A phenylalanine on a short strand, in a patch rich in acidic side chains, marks this site on the target, a bacterial Phage-Barnase-EndoU-ColicinE5/D-RelE like nuclease 3 domain-containing protein. Our binder is an antibody Fv. Every structure and change in binding here is predicted, not measured.

Target: MAKVSDRYGNQIEITDERWNHIITGHPELKDFHEEVLETIKKGRRRQDTIDDKKYKYIKDFANLPLGYTHLVVVVKLIKNKFVLTAYGIER

Starting antibody: VH: QVQLVQSGAEVKKPGSSVKVSCKASGGTFSNYEIIWVRQAPGQGLEWMGRILPKKGNTNYAQKFQGRVTITADKSTTTAYMELSSLRSEDTAVYYCARDVRTKTSLRAADWGQGTLVTVSS VL: DIQMTQSPSTLSASVGDRVTITCRASQSIRKYVAWYQQKPGKAPKLLIYKASTLQSGVPSRFSGSGSGTEFTLTISSLQPDDFATYYCQQVYSRPLTFGQGTKLEIK

Predicted complex (target, then binder):
Amino acid sequence: MAKVSDRYGNQIEITDERWNHIITGHPELKDFHEEVLETIKKGRRRQDTIDDKKYKYIKDFANLPLGYTHLVVVVKLIKNKFVLTAYGIER
Amino acid sequence: QVQLVQSGAEVKKPGSSVKVSCKASGGTFSNYEIIWVRQAPGQGLEWMGRILPKKGNTNYAQKFQGRVTITADKSTTTAYMELSSLRSEDTAVYYCARDVRTKTSLRAADWGQGTLVTVSS
Amino acid sequence: DIQMTQSPSTLSASVGDRVTITCRASQSIRKYVAWYQQKPGKAPKLLIYKASTLQSGVPSRFSGSGSGTEFTLTISSLQPDDFATYYCQQVYSRPLTFGQGTKLEIK
Repeated sequence: MAKVSDRYGNQIEITDERWNHIITGHPELKDFHEEVLETIKKGRRRQDTIDDKKYKYIKDFANLPLGYTHLVVVVKLIKNKFVLTAYGIER
Repeated sequence: QVQLVQSGAEVKKPGSSVKVSCKASGGTFSNYEIIWVRQAPGQGLEWMGRILPKKGNTNYAQKFQGRVTITADKSTTTAYMELSSLRSEDTAVYYCARDVRTKTSLRAADWGQGTLVTVSS
Repeated sequence: DIQMTQSPSTLSASVGDRVTITCRASQSIRKYVAWYQQKPGKAPKLLIYKASTLQSGVPSRFSGSGSGTEFTLTISSLQPDDFATYYCQQVYSRPLTFGQGTKLEIK
């Protein structure tokens, strides 16, 4: 279980079960848990255009796998604030 | 083996622009990052920005945002750094380097020879 | 931006000495630090990456250690060729900032 605060005062959690789900779908991210937390803490945030409780946090990192340059962390900001998923992009 | 060869030294007047080239040879140009680092006389190294030649995406240090433009030409395997509105404190040696990305860590293993840019009136 | 602070700024030492240069990051950068050597008039030369991995062709008297916010570069037995300026660089997130440098001089 990990918790991190974003720049907007939200305390967002990643359970061990949720993390295992993320790395099952994105096994290349298994060693990048800290970077996922940092993306929430310091990344730029965008609200989803369809689900207004869903947000994407985006941050660059120099050492991501598969040529990725940024991580995207998708968060649900409802009563219980939590990470839905995370993935890399090359920008 | 990658080699980075930069354009020659330049003397510029305040207010003008300079464009330094960095030609890469001996490897794929578009599959890694090219960074630019400068060093004023007697001073340390200062990261200016990078380009990802595959997509043309750039990032600049905030200090240089608005004055620096980094570009790449894949057909000639050449990166360029242009710095505008030059002032005397821009006098420095300008380096390009290749940031090698692996599973373990990013690192600047290959450096150009440097280009001295002197800004004086 | 992540600040990198090196110490000492200047170090005087003799051939055969063991020397240690330190670098502190303003936030955790895990092991994402590189070390460079630079001689006057020359481009920097990569010595160490990911805190402790020696670049190919670099003599084994160079070593690196640390994680989080504190990092060291050690030269186990100083040679005449080692008098130069040394820089750490964080490679965790952009901008990829350098320390201010440590000049290693002959005593």

Numbering runs sequentially along each chain. At the start, the light chain's third loop, CDR-L3, lies against target Asp60, Phe61 and Ala62, while CDR-L1 reaches target Glu34 and Glu35 on a helix. Heavy-chain CDR-H2 meets the target's last residues, Glu90 and Arg91.

## Round 1

Q: Would tyrosine in place of light-chain Leu96 be preferred over the parent, our best design so far?

A: No, the parent is predicted to bind far better. Leucine only grazes target Ala62, yet with tyrosine no reliable binding pose emerges. Perhaps the ring lacks room.

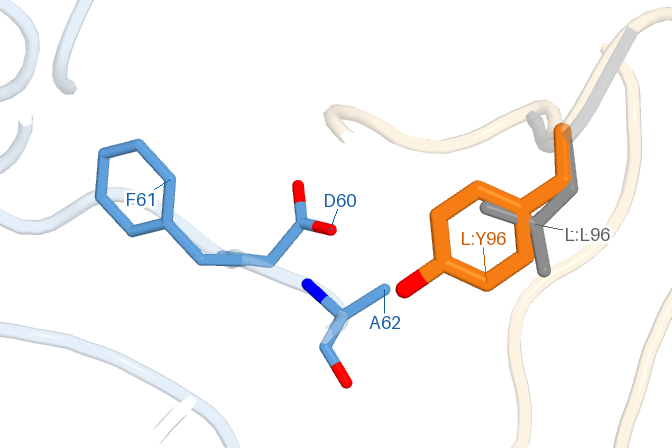
Light-chain Tyr96 (orange) replaces leucine (gray), overlaid on the parent's pose beside target Asp60, Phe61 and Ala62 (blue). Dashes in these pictures mark polar contacts in a single prediction; the text goes by what most predictions agree on, which may be fewer bonds.

## Round 2

Q: Keep, cut or indifferent: alanine, lysine and phenylalanine in place of light-chain Val91, Arg94 and Leu96, respectively?

A: Cut; predicted binding worsens sharply. Arginine holds target Asp60 by a salt bridge and a backbone hydrogen bond, while valine and leucine make little contact. The variant has no dependable pose, and we cannot single out one mutation.

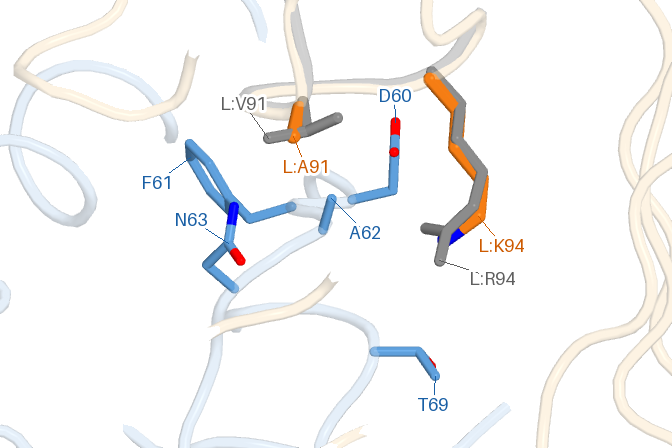
Light-chain Lys94 and Ala91 are overlaid on the parent's pose near target Asp60 through Asn63.

## Round 3

Q: Is proline in place of light-chain Ser93 likely to hurt the interaction?

A: Yes, it is expected to hurt badly. Serine merely brushes target Lys59, Asp60 and Ala62, but both its neighbours make hydrogen bonds through their backbones. Proline, which yields no convincing complex, may distort that stretch.

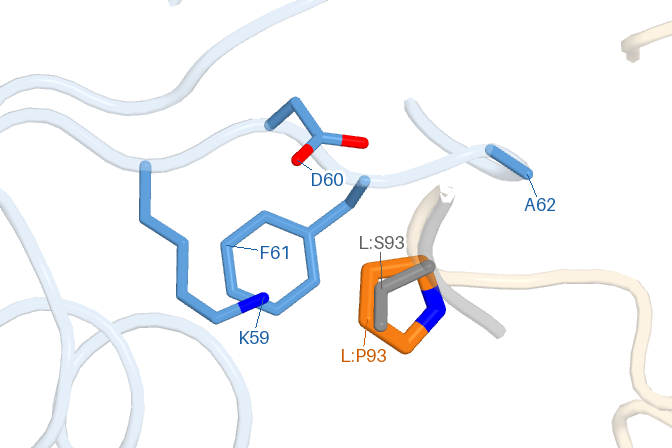
Light-chain Pro93 is superimposed on the parent's pose beside target Lys59 through Ala62.

## Round 4

Q: Would threonine, phenylalanine and glycine in place of light-chain Val91, Tyr92 and Ser93 beat the parent?

A: No, modelled binding is much weaker. Tyrosine rests against target Phe61 and pairs backbones with target Ala62, flanked by lightly engaged residues. With all three changed, the antibody cannot be placed confidently, and the cause remains unresolved.

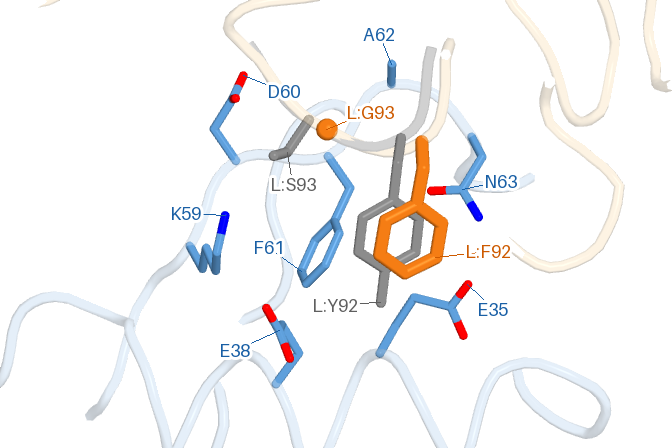
New light-chain Phe92 and Gly93 appear with target Glu35, Lys59, Phe61 and Ala62.

## Round 5

Q: What is your call on aspartate in place of heavy-chain Arg50?

A: Cut; computed binding falls steeply, leaving the pose uncertain. Arginine only skims target Arg91, so direct contacts explain little. Reversing a positive charge may be costly near this acidic surface.

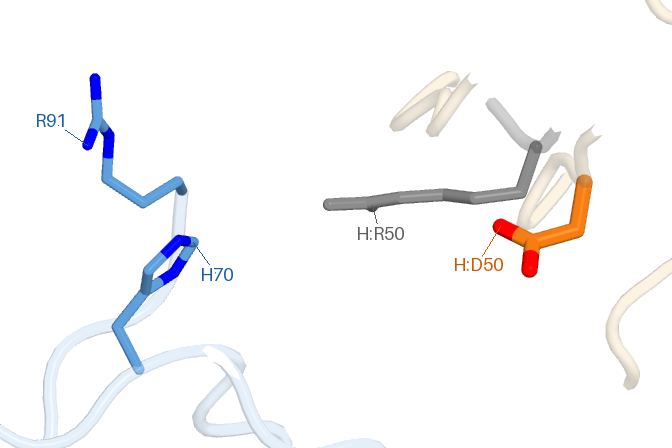
The heavy-chain Asp50 mutation is shown with target His70 and Arg91.

## Round 6

Q: Could you tell me whether leucine in place of light-chain Tyr92 hurts?

A: Yes, severely, according to the prediction. The ring lying against target Phe61 is gone, and no credible pose remains. Leucine is hydrophobic too, which suggests that tyrosine's shape or hydroxyl matters.

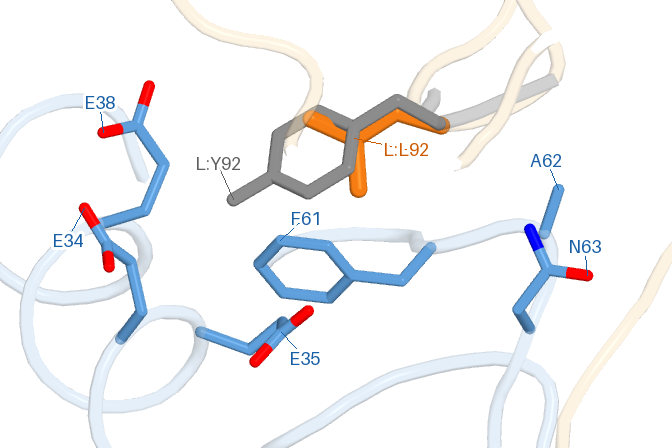
Light-chain Leu92 is laid onto the parent's pose near target Glu35, Phe61 and Asn63.

## Round 7

Q: Would we prefer aspartate in place of heavy-chain Asn57, with tyrosine and aspartate in place of light-chain Arg30 and Tyr92?

A: No, the parent is predicted to bind far better. Its residues respectively touch target Arg91, form a salt bridge with target Glu35 and lean on target Phe61. The variant finds no clear pose, possibly because its more negative charge repels the site.

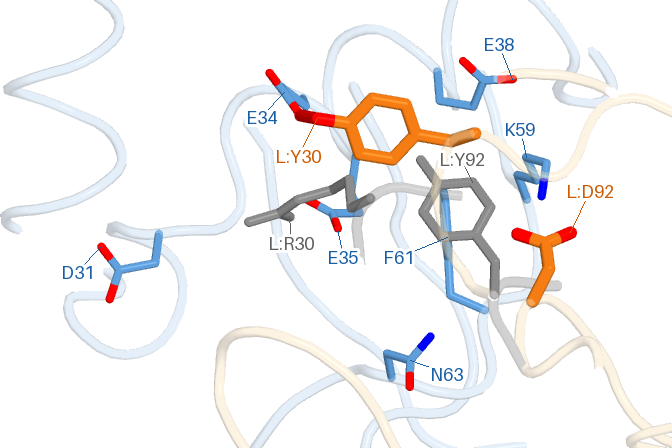
New light-chain Asp92 and Tyr30 appear with target Glu34, Glu35 and Phe61.

## Round 8

Q: Do we keep or cut asparagine in place of both light-chain Arg30 and Tyr32, with tryptophan in place of light-chain Tyr92?

A: Cut; expected binding drops greatly. These mutations replace the side chains meeting target Glu34, Glu35, Asn63 and Phe61 all at once. No trustworthy pose results, and their effects cannot be separated.

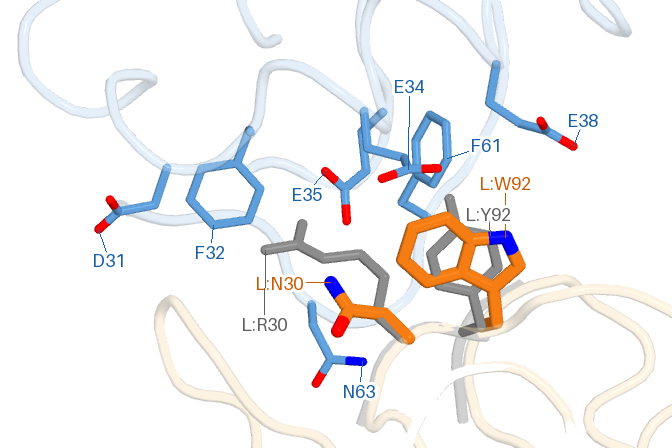
Light-chain Trp92 and Asn30 are overlaid on the parent's pose by target Glu34, Glu35 and Phe61.

## Round 9

Q: Is tyrosine in place of heavy-chain Asn57 likely to hurt?

A: No, it is predicted to help. Asparagine rests against target Arg91 alone, whereas tyrosine also covers target Glu90, plausibly because a broad ring suits these long side chains. Heavy-chain Lys55 loses its packing against that glutamate, while light-chain Tyr92 and Ser93 gain hydrogen bonds to target Glu35 and Lys59. This becomes the parent.

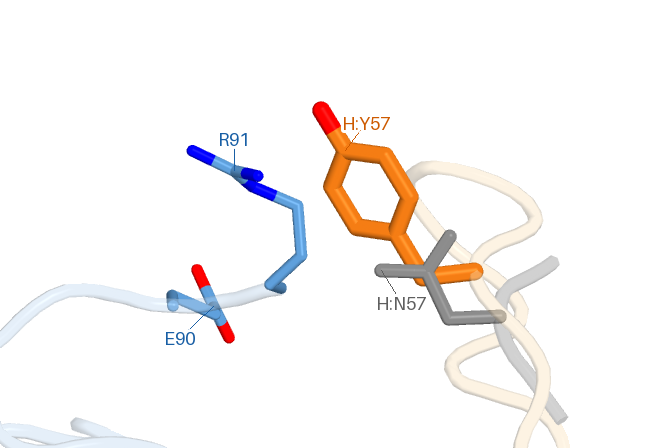
The heavy-chain Tyr57 mutation is shown with target Glu90 and Arg91.

## Round 10

Q: Would aspartate in place of heavy-chain Tyr57 engage the target better?

A: No, computed binding is far poorer, with no settled pose. Aspartate might seem a partner for target Arg91, but it removes the ring and brings negative charge near target Glu90. Either could be responsible.

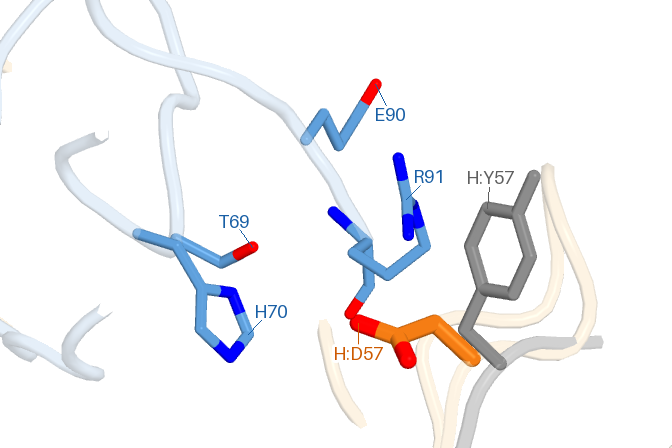
Heavy-chain Asp57 is superimposed on the parent's pose near target Glu90 and Arg91.

## Round 11

Q: Keep, cut or indifferent: asparagine in place of heavy-chain Tyr57, with glycine and threonine in place of light-chain Ser93 and Leu96?

A: Cut; modelled binding worsens greatly. Asparagine still contacts target Arg91, and threonine, like leucine, grazes target Ala62. Glycine, however, lacks serine's hydrogen bonds to target Lys59 and Asp60, and light-chain Tyr92 and Arg94 lose their bonds to target Glu35 and Asp60. A loosened CDR-L3 may compound the loss of the ring.

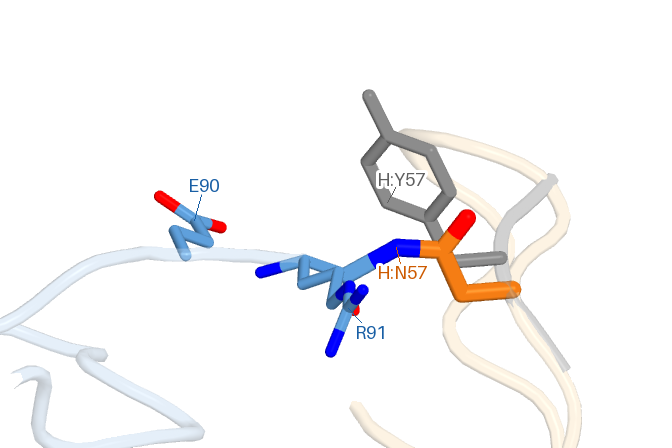
The heavy-chain Asn57 mutation appears beside target Glu90 and Arg91.

## Round 12

Q: Could asparagine in place of light-chain Ser93 harm the interaction?

A: Yes, the predicted harm is large, and the pose is in doubt. Serine bonds to target Lys59 and the backbone of target Asp60. The bulkier amide may not reproduce that geometry.

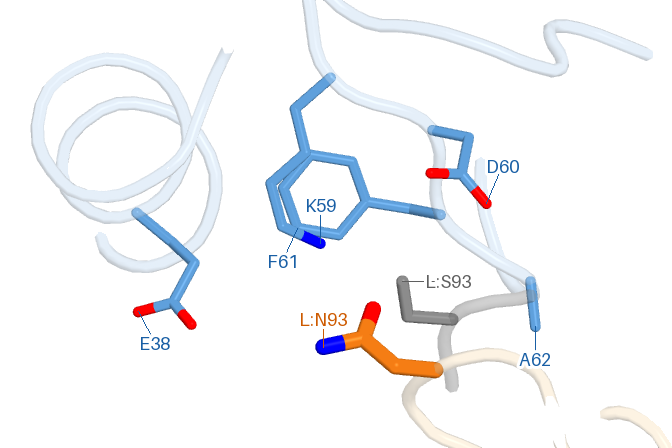
The light-chain Asn93 mutation is shown with target Lys59, Asp60 and Phe61.

## Round 13

Q: Would glycine in place of light-chain Arg94 be preferred over the parent?

A: Yes, it is predicted to bind better. Glycine keeps the backbone hydrogen bond to target Asp60 but gives up arginine's packing and salt bridge. Heavy-chain Arg50 takes over that bridge, perhaps compensating, and releases the backbone of target Arg91. At target Glu90, heavy-chain Lys54 gains packing and a salt bridge, replacing contacts from heavy-chain Tyr57 and Lys55. We carry glycine forward.

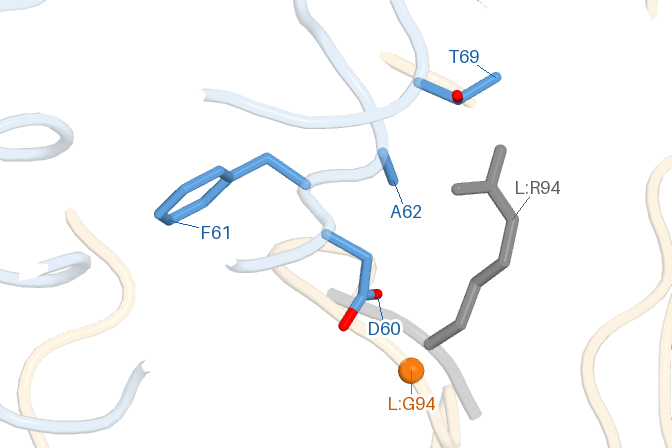
The light-chain Gly94 mutation appears with target Asp60, Phe61 and Ala62.

## Round 14

Q: What is your call on leucine in place of each of heavy-chain Tyr57, heavy-chain Ser105 and light-chain Tyr32?

A: Cut; computed binding is far worse, without a dependable pose. The heavy-chain tyrosine nestles against target Thr69, His70 and Arg91, and the light-chain one against target Asn63, which serine hardly reaches. Losing the rings is a plausible but unproven cause.

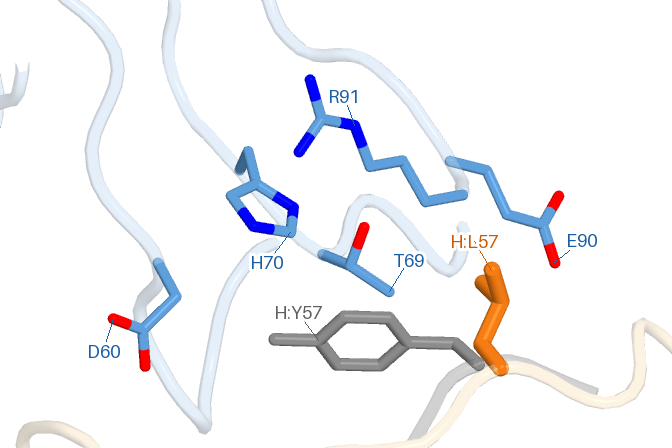
Heavy-chain Leu57 is laid onto the parent's pose beside target Thr69, His70 and Arg91.

## Round 15

Q: Is asparagine in place of heavy-chain Lys55 likely to hurt?

A: Yes, a large loss is predicted. Lysine lies along target Glu90 and Arg91, bonding to the former's backbone. Asparagine, probably too short for that packing, makes only a hydrogen bond to the latter's backbone. The salt bridge from heavy-chain Arg50 to target Asp60 also disappears.

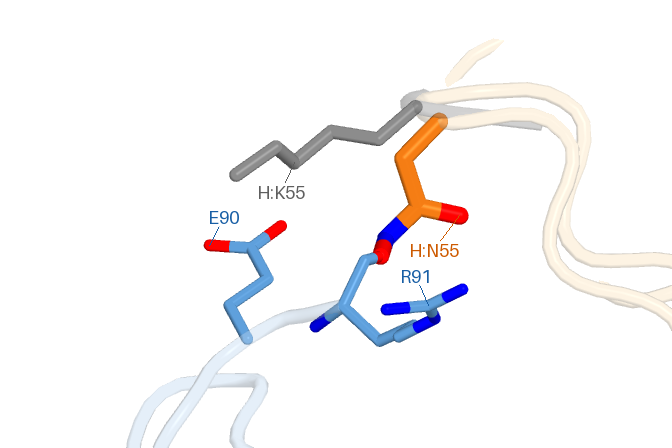
The heavy-chain Asn55 mutation is shown with target Glu90 and Arg91.

## Round 16

Q: Would threonine, glutamate and arginine in place of light-chain Val91, Ser93 and Gly94 beat the parent?

A: Yes, modelled binding improves. Glutamate forms a salt bridge with target Lys59, which this parent's serine only brushes. Arginine retains glycine's backbone bond, bridges to target Asp60, presses against it and target Ala62, and bonds to the backbone of target Phe61. Threonine loses valine's backbone bond to target Asn63.

Elsewhere, heavy-chain Arg50 returns from target Asp60 to Arg91, and heavy-chain Lys54 leaves target Glu90. Heavy-chain Arg101 and light-chain Tyr92 gain packing against target Gly67 and Asn63. Matching the strand's adjacent charges may explain the gain, though no mutation is isolated. All three enter the parent.

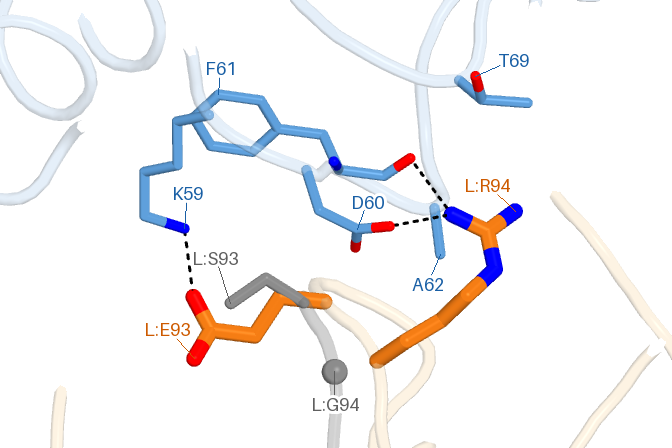
New light-chain Glu93 and Arg94 appear with target Lys59 through Ala62.

## Round 17

Q: Do we keep or cut aspartate in place of light-chain Glu93?

A: Cut; predicted binding falls steeply, and no reliable complex emerges. The charge is unchanged, but a side chain one carbon shorter may fail to bridge to target Lys59.

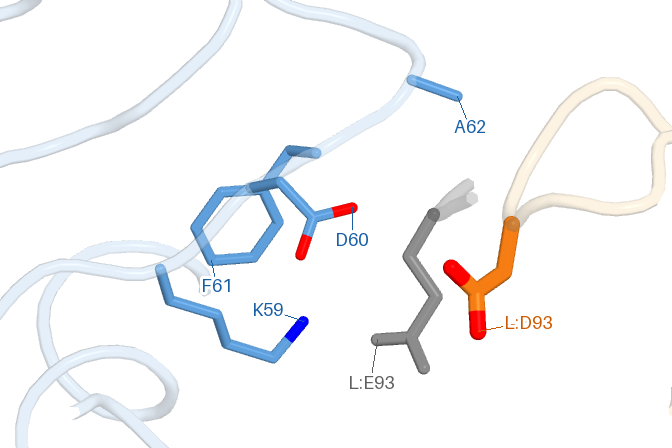
The light-chain Asp93 mutation is shown with target Lys59 and Asp60.

## Round 18

Q: Would serine in place of heavy-chain Asn31, with histidine and methionine in place of light-chain Arg30 and Leu96, hurt?

A: Yes, expected binding is far weaker, and the pose is unresolved. Asparagine and leucine scarcely engage the target, whereas arginine forms salt bridges with target Glu34 and Glu35 and bonds to the backbone of target Asp31. The shorter, mostly neutral histidine is the natural suspect, though it is not tested alone.

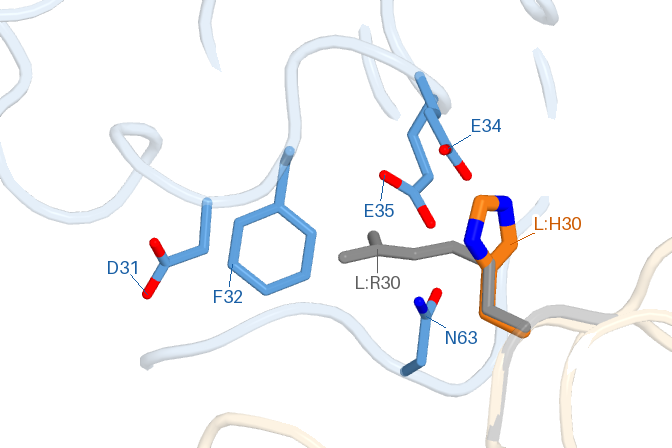
Light-chain His30 is overlaid on the parent's pose near target Asp31, Glu34 and Glu35.

## What the target wants

The best design comes from round 16 and is predicted to bind far better than the start. It differs by heavy-chain Tyr57 and light-chain Thr91 and Glu93.

Final antibody: VH: QVQLVQSGAEVKKPGSSVKVSCKASGGTFSNYEIIWVRQAPGQGLEWMGRILPKKGYTNYAQKFQGRVTITADKSTTTAYMELSSLRSEDTAVYYCARDVRTKTSLRAADWGQGTLVTVSS VL: DIQMTQSPSTLSASVGDRVTITCRASQSIRKYVAWYQQKPGKAPKLLIYKASTLQSGVPSRFSGSGSGTEFTLTISSLQPDDFATYYCQQTYERPLTFGQGTKLEIK

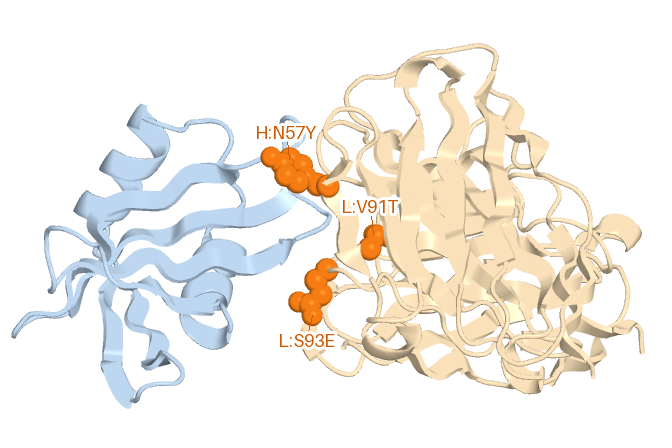
The final complex shows the target in pale blue and the antibody in pale orange, with changed side chains as orange spheres.

The predictions favor a CDR-L3 that matches the target's strand in backbone and charge. Light-chain Tyr92 lays a ring against target Phe61 and bonds to target Glu35 and Ala62, while light-chain Glu93 extends an acid to target Lys59. Target Asp60 seems to want an arginine, either light-chain Arg94 or, when glycine sits there, heavy-chain Arg50.

Around this core, they favor a long positive side chain at light-chain Arg30 for the acidic helix, and rings at light-chain Tyr32 and heavy-chain Tyr57 for target Asn63 and Arg91. The two light-chain preferences rest only on contacts and combined mutations.

They disfavor aspartate at heavy-chain positions 50 and 57, and shortening heavy-chain Lys55 to asparagine. In the light chain, they argue against leucine at 92, a bulky ring at 96, and proline, asparagine or aspartate at 93, where geometry appears to matter as well as charge.